The target is an ArsR/SmtB family transcription factor from Actinomycetospora, or possibly one domain of it. The site is largely hydrophobic, formed by helical residues such as Trp17, Phe21, Leu30, Leu92 and Val96 and by the C-terminal tail.

Target sequence: MCDAVASLPAGDTIHAWVTRFALLADPTRLTLLLCIHTAGEICVSDLAVAAGLKDTTTSQALRLLRAQGLVATQRAGRVVRYRLADETVHALLHEVADQPATL

The starting design is an 82-residue minibinder that meets the site with its first and third helices: SKEEKKSYEEIIKRATNILEGLEEVLEEKLSPEELKKEIEKLGKELEKVAKEVEEKIKDDFQYIVAKVLVKMLYFIFKLALA

The two are predicted to dock like this:
Amino acid sequence: MCDAVASLPAGDTIHAWVTRFALLADPTRLTLLLCIHTAGEICVSDLAVAAGLKDTTTSQALRLLRAQGLVATQRAGRVVRYRLADETVHALLHEVADQPATL
Amino acid sequence: SKEEKKSYEEIIKRATNILEGLEEVLEEKLSPEELKKEIEKLGKELEKVAKEVEEKIKDDFQYIVAKVLVKMLYFIFKLALA
């Protein structure tokens, strides 16, 4: 068996973690992801209210998160709802959300 | 406060630098011994950041964000050392 470095996941894994970290290191994006986690599935306007953000700010952040695979959309009539789509990020946020935290 | 915001921003920057450092080390063509040593140095920096999060961040929201990032780094380092 190779040493600890050679045991690292394939390049797509560590590179994917670098990308996820850069995406999560922004308070706005992390807040939105936590709100989506709590709601399970939520439309843009409700999410903007929950996060205390303008609709345009929320939509722009969600576009980036969707492009990177962290959230996915589901259309219900005229309404688009967002849910977490990256299982690794979902598990991480679940771990943090189960700890005592106040808002 | 101005000092609380500065501490939070410094901690976030240090966490980001640790991950960028790990990426650079993993892309280098170092010997297994050199690579292990460099990863262990970065791991010690992560422990310092984790301690500073617990000691210096007082705002609940900032604390949650910092904890998510530290946990993410800790998870990444576990994968790196497994």

All structures here, and all judgments of whether binding rises, falls or holds, are computed rather than measured. Each candidate is made from, and compared with, the best design so far, called the parent.

The first candidate carries E3K, in helix 1 of the binder, where Glu3 has no steady contact with the target. Binding is predicted to hold steady, and the parent stays. Lys3 makes no steady contact either, which probably explains why reversing the charge matters so little.

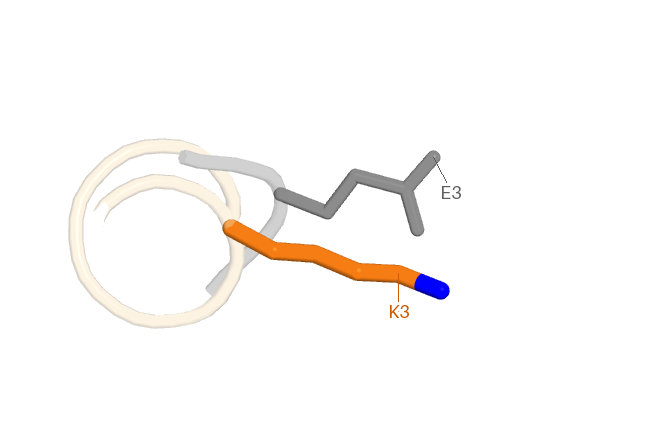
E3K, with no target residue near enough to draw; in the close-ups, the old side chain is gray, the new one orange and target residues blue. Each close-up shows one of several predicted models, with close polar atoms joined by dashes; a bond that most other predictions lack is treated as absent in the text.

Y8V replaces a helix 1 tyrosine that grazes the target's Pro27. Relative to the parent, it makes the design a better predicted binder, and this candidate becomes the parent. Val8 has no lasting contact of its own, but the binder's Ile12 now packs against the target's Ala25 and Pro27, and its Ala15 against Phe21. Removing the bulky ring may let helix 1 settle more closely onto the site.

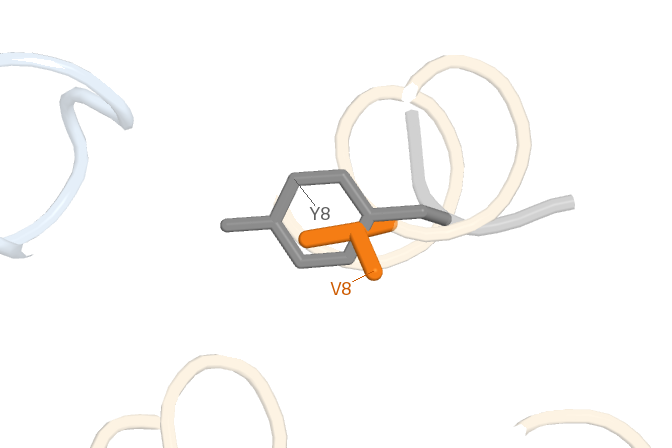
Y8V, with the old binder laid onto the new pose and no target residue close enough to show.

E54Q removes a charge from helix 2, where Glu54 has no regular partner on the target. The variant is predicted to perform on par with the parent and is set aside. Gln54 finds no partner either, and the loss of a contact between the binder's Ile64 and the target's Ala97 has no evident cost.

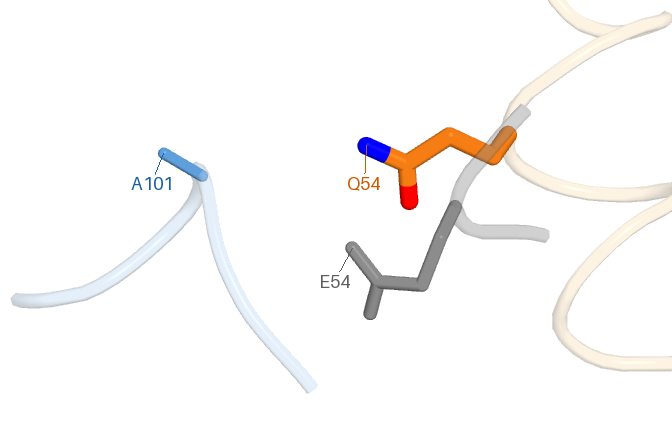
E54Q beside the target's Ala101.

L26S changes a helix 1 leucine that lightly touches the target's Ile14. Predicted affinity is diminished, so the parent is kept. Ser26 makes no steady contact, and the binder's Ile64 again loses the target's Ala97. A small polar side chain probably covers Ile14 poorly, and serine also supports a helix less well than leucine does.

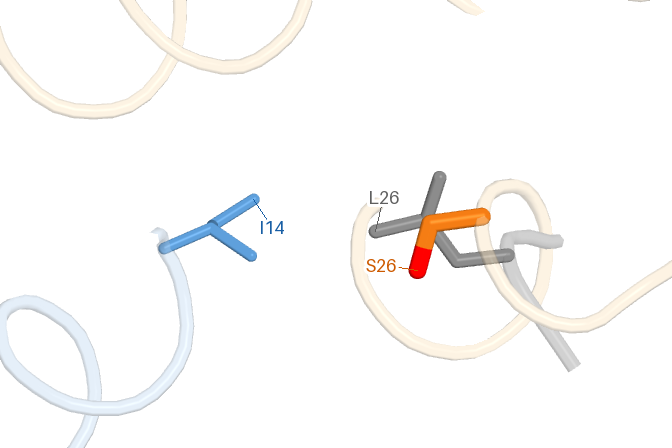
L26S and the target's Ile14.

The next candidate pairs Y63F with V65I in helix 3, where Tyr63 rests on the target's Ala101 and Val65 on its Leu30. Computed binding improves, and both replacements enter the parent. Phe63 reaches Thr102 as well as Ala101, Ile65 keeps Leu30, and the binder's Lys67 gains the target's Leu103, while Ile64 lets go of Ala97. A ring without a hydroxyl may suit the tail better, and isoleucine may fill more space beside Leu30, but their shares cannot be separated.

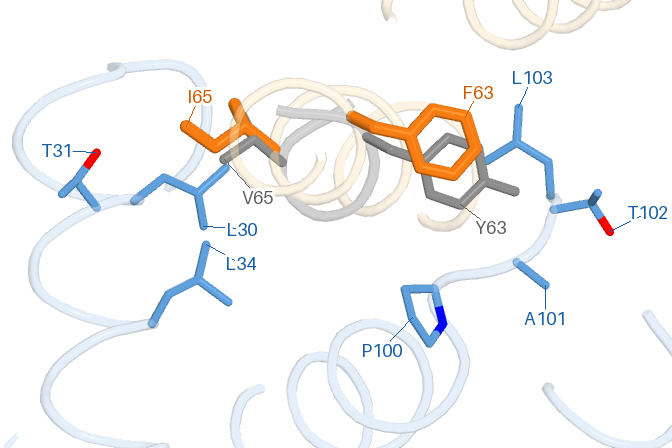
V65I and Y63F with the target's Leu30, Thr31, Leu34 and Pro100 through Leu103.

V68L and L69W enlarge neighbors in the middle of helix 3. Val68 sits against the target's Leu30, Leu92, Leu93 and Val96, and Leu69 against Phe21, Leu24, Ala25 and Leu30. Together they make the design a far poorer predicted binder, and neither is kept. No reliable bound arrangement emerges, so there are no new contacts to read. Overcrowding of an already snug interface is a plausible cause, though either replacement could be responsible.

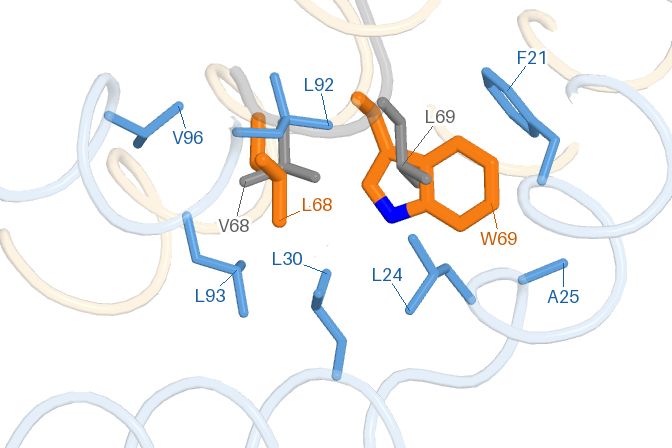
V68L and L69W among the target's Phe21, Leu24, Ala25, Leu30, Leu92, Leu93 and Val96.

Also in helix 3, F63Y restores the hydroxyl to the ring lying on the target's Ala101 and Thr102, while L79N replaces a leucine lying on its Ile14 and Trp17. The variant is predicted to perform much worse than the parent and is dropped. Asn79 leaves those partners and only brushes the target's Leu8 and Pro9. Tyr63 retains just Ala101, and the binder's Lys67 loses Leu103, although its Phe75 gains Leu92. Both replacements add polarity where nonpolar surfaces met, so both may contribute.

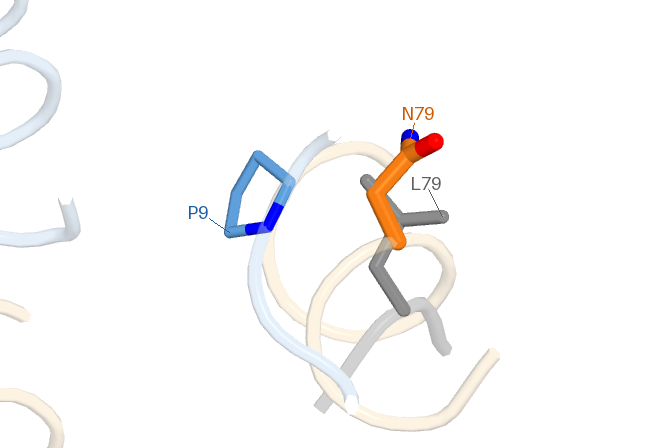
L79N near the target's Pro9, with the old binder laid onto the new pose.

A50V alters a helix 2 alanine that barely reaches the target's Leu103, and V68K alters the helix 3 valine nestled among its Leu30, Leu92, Leu93 and Val96. Predicted affinity is greatly diminished, and the parent stands. The complex cannot be modelled with confidence. Burying a long, charged lysine among nonpolar side chains is the likelier problem, but A50V is not tested separately.

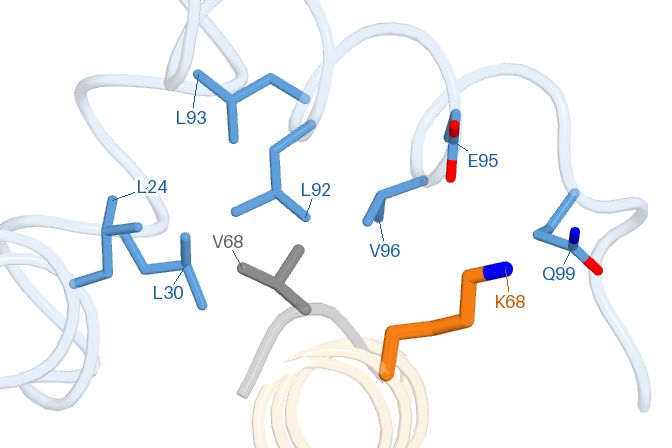
V68K amid the target's Leu24, Leu30, Leu92, Leu93, Glu95, Val96 and Gln99.

I12E comes with V53M. In helix 1, Ile12 packs against the target's Ala25 and Pro27; in helix 2, Val53 has no steady contact. Modelled binding deteriorates sharply, and the pair is discarded. Met53 reaches the target's Leu103, but Glu12 only skims Ala25 and Asp26, and the binder's Leu69 loses Leu24. Glutamate probably suits this spot poorly because it gives up nonpolar packing and brings a negative charge near an aspartate.

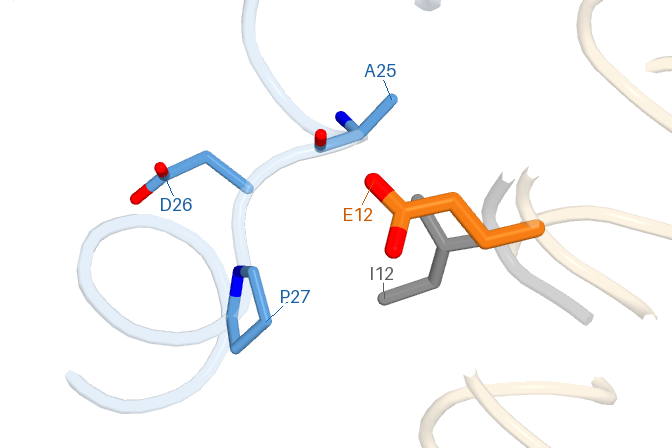
I12E beside the target's Ala25, Asp26 and Pro27.

A50M lengthens the helix 2 alanine at the edge of the target's Leu103, and F75Y adds a hydroxyl to a helix 3 ring that contacts its Val5, Leu8 and Trp17. The result is predicted to be an equivalent binder, leaving the parent unchanged. Met50 packs against Leu103. Tyr75 keeps Trp17 and forms a hydrogen bond to the target's Glu95, but loses Val5 and Leu8. Gains and losses may cancel, a reminder that a new hydrogen bond need not improve a design.

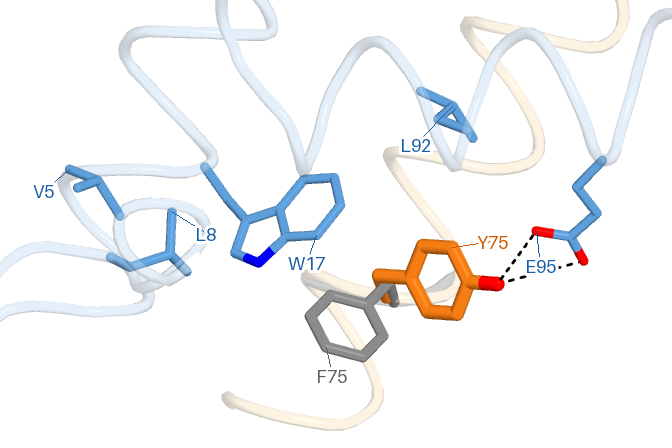
F75Y with the target's Val5, Leu8, Trp17, Leu92 and Glu95.

E54Q now returns on a parent that has since acquired Phe63 and Ile65. Here Glu54, in helix 2, packs against the target's Leu103 and forms a hydrogen bond to its backbone. The variant is predicted to perform better and becomes the parent. Gln54 only grazes the target's Ala101, Thr102 and Leu103, but the binder's Phe63 gains Leu103 and its Lys71 gains Glu95. Removing a negative charge near the target's C-terminus may let the tail lie more favorably. The same replacement made no clear difference when position 54 lacked steady contact, so an edit can deserve another test once its surroundings change.

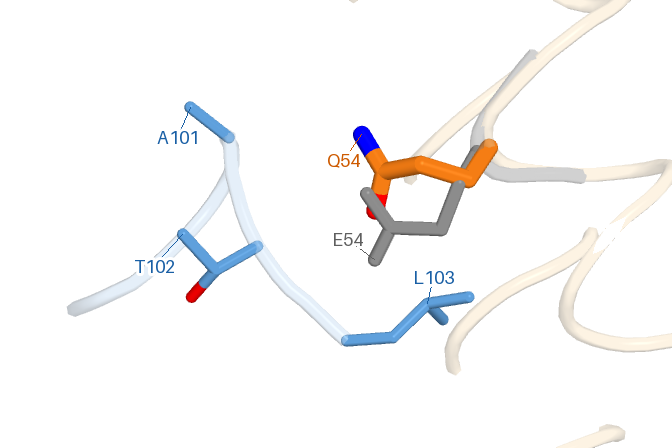
E54Q next to the target's Ala101, Thr102 and Leu103.

A15M replaces a helix 1 alanine that rests on the target's Phe21, and K58H a loop lysine with no steady target contact. Predicted affinity improves, and both are carried forward. Met15 touches Phe21 only lightly, and His58 has no regular partner. The contacts do not explain the gain, and neither replacement can take the credit alone.

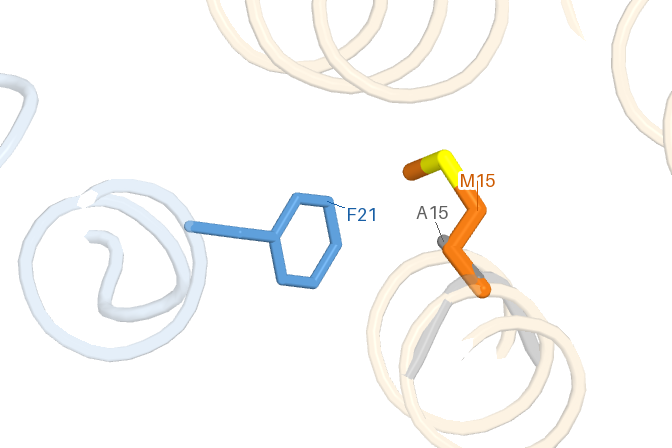
A15M and the target's Phe21.

F63L and F75I exchange helix 3 rings for aliphatic side chains. Phe63 lies along the target's tail from Pro100 to Leu103, and Phe75 lies on its Trp17. Computed binding holds steady, and the parent is retained. Ile75 keeps Trp17, and the binder's Ile76 gains the target's Val18. Leu63, however, has no steady contact, the binder's Val53 loses Leu103, and its Lys67 loses both Val96 and a hydrogen bond to the backbone of Gln99. Either these contacts around the tail are partly dispensable or changes near position 75 compensate.

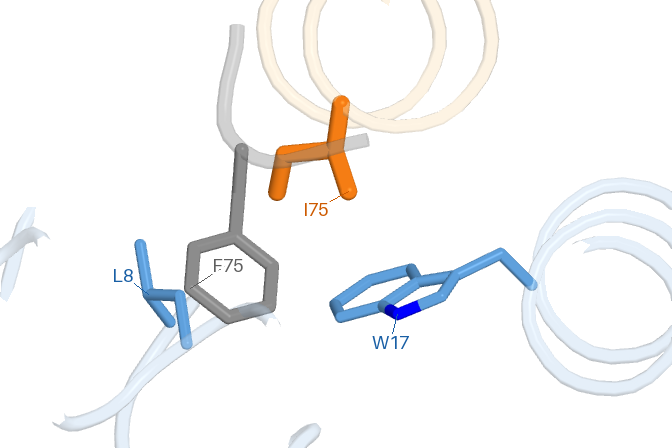
F75I with the target's Leu8 and Trp17.

L79M changes the helix 3 leucine that covers the target's Ile14 and Trp17. It gives a design predicted to bind as well as the parent, and is not adopted. Met79 keeps both partners and adds the target's Thr13. Unlike the asparagine tried earlier, methionine preserves a sizable nonpolar surface, which seems to be what this position needs.

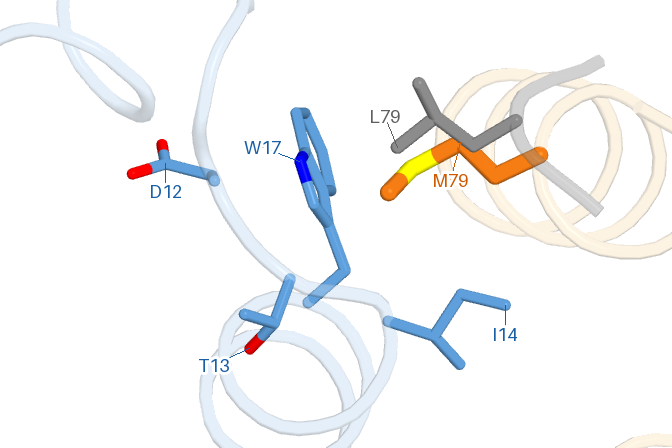
L79M beside the target's Asp12, Thr13, Ile14 and Trp17.

T16K replaces a helix 1 threonine in marginal contact with the target's Phe21 and Ala25. The variant is expected to perform on par with the parent, which stays. Lys16 packs against Ala25 and forms a hydrogen bond to its backbone. The binder's Ile76 gains the target's Ile14 and Val18, while its Leu26 loses Ile14. The new bond may be worth little because it competes with water.

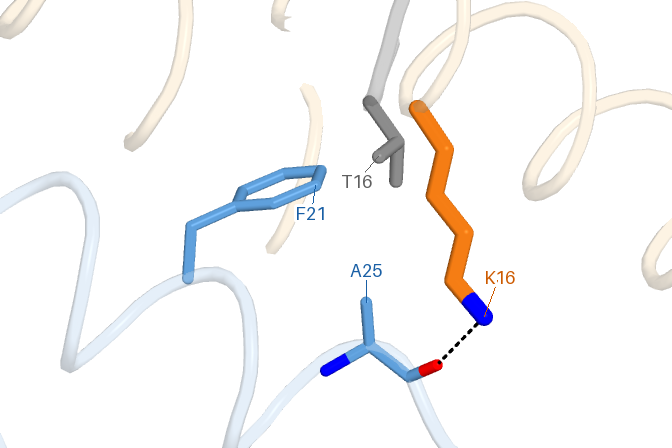
T16K with the target's Phe21 and Ala25.

F63Y is next combined with M72F in helix 3. Phe63 lines the target's tail, and Met72 sits among its Trp17, Arg20, Phe21, Leu24 and Leu92. Predicted affinity falls steeply, and the candidate is set aside. Phe72 keeps all the methionine's partners, though a rigid ring may fit them less comfortably. Tyr63 has no steady contact, the binder's Val53 loses Leu103, and its Lys67 loses hydrogen bonds to the backbone of Gln99 and Thr102. Similar losses were tolerated in the Leu63 candidate, so release of the tail is unlikely to be the whole explanation.

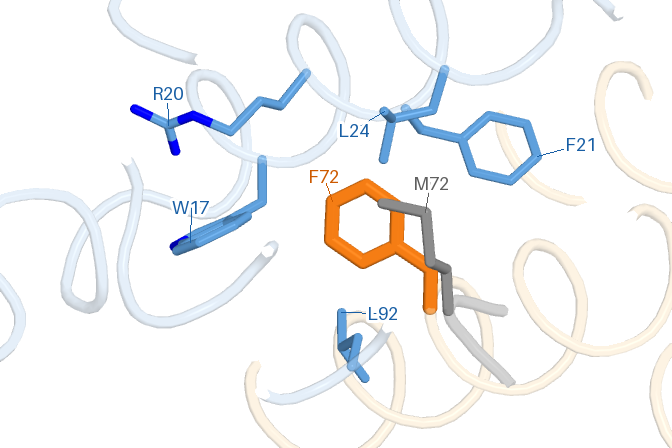
M72F among the target's Trp17, Arg20, Phe21, Leu24 and Leu92.

L69I and M72E both fall in the center of helix 3. Leu69 contacts the target's Phe21, Leu24, Ala25 and Leu30, and Met72 fills the neighboring pocket by Trp17. Modelled binding deteriorates greatly, and neither replacement is kept. Ile69 loses Leu24. Glu72 loses Arg20, stays among the nonpolar residues and forms a hydrogen bond to the backbone of Phe21. The binder's Ile76 gains the target's Ile14 and Val18 as its Leu26 and Glu23 lose them. Burying a carboxylate probably costs more than that bond repays, although the altered shape at position 69 may also matter.

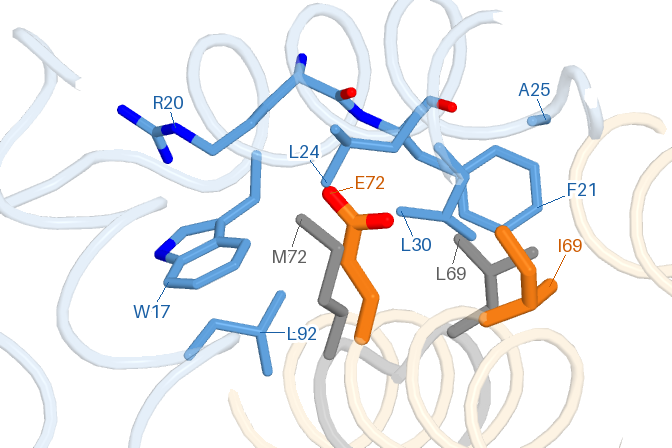
M72E and L69I with the target's Trp17, Arg20, Phe21, Leu24, Ala25, Leu30 and Leu92.

I12V shortens the helix 1 residue spanning the target's Ala25 and Pro27, and F63Y again changes the helix 3 ring along its tail. The pair makes the design a much poorer predicted binder and is dropped. Val12 no longer reaches Pro27, Tyr63 only brushes Pro100 and Leu103, and the binder's Ile64 loses Pro100. Every candidate that restores Tyr63 fares far worse, which casts suspicion on the hydroxyl, but each also carries another replacement that could do harm.

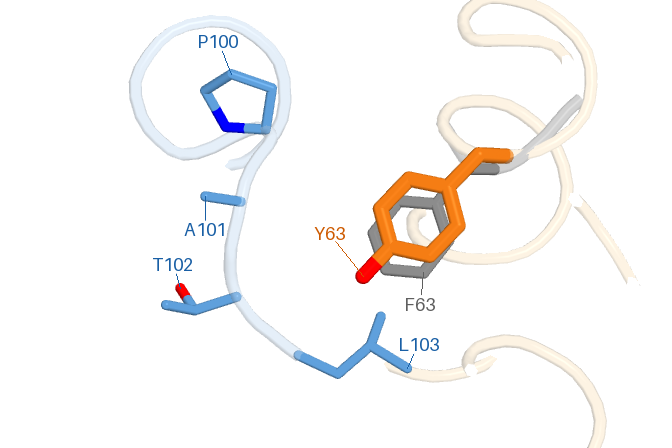
F63Y beside the target's Pro100, Ala101, Thr102 and Leu103.

The best design overall is the parent carrying Y8V, A15M, E54Q, K58H, Y63F and V65I. It is predicted to bind far better than the starting design, with a confidently modelled interface.

Final sequence: SKEEKKSVEEIIKRMTNILEGLEEVLEEKLSPEELKKEIEKLGKELEKVAKEVQEKIHDDFQFIIAKVLVKMLYFIFKLALA

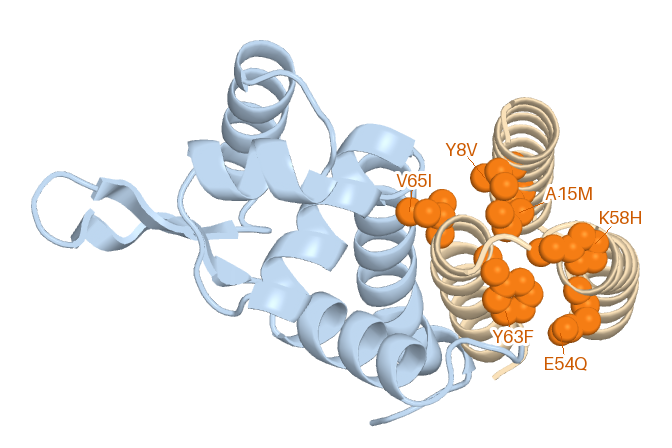
The whole final complex, with the target pale blue, the binder pale orange and side chains that differ from the start as orange spheres.

For this target, the predictions favor a closely fitted nonpolar face on helix 3. At its center, the binder's Val68 meets the target's Leu30, Leu92, Leu93 and Val96, its Leu69 meets Phe21, Leu24, Ala25 and Leu30, and its Met72 lies between Trp17, Phe21 and Leu92. Candidates that add bulk or charge at these positions all fare far worse, though always with paired replacements. Toward one end, Phe61, Ile64 and Ile65 cover the region around the target's Leu30 and Leu34. Toward the other, positions 75, 76 and 79 cover its Trp17, with some latitude: phenylalanine, tyrosine or isoleucine at 75, and leucine or methionine at 79.

On helix 1, the predictions favor valine over tyrosine at position 8, an isoleucine at 12 that reaches the target's Pro27, and leucine at 26 beside its Ile14. Along the target's tail, they favor phenylalanine over tyrosine at 63 and, in that setting, neutral glutamine at 54. Polar interactions belong at the rim, where the binder's Lys67 forms hydrogen bonds to the tail's backbone and its Lys71 forms a salt bridge with Glu95. The changes to avoid are those that crowd the center, bury a charge, or trade nonpolar packing at positions 12, 26 and 79 for a polar side chain.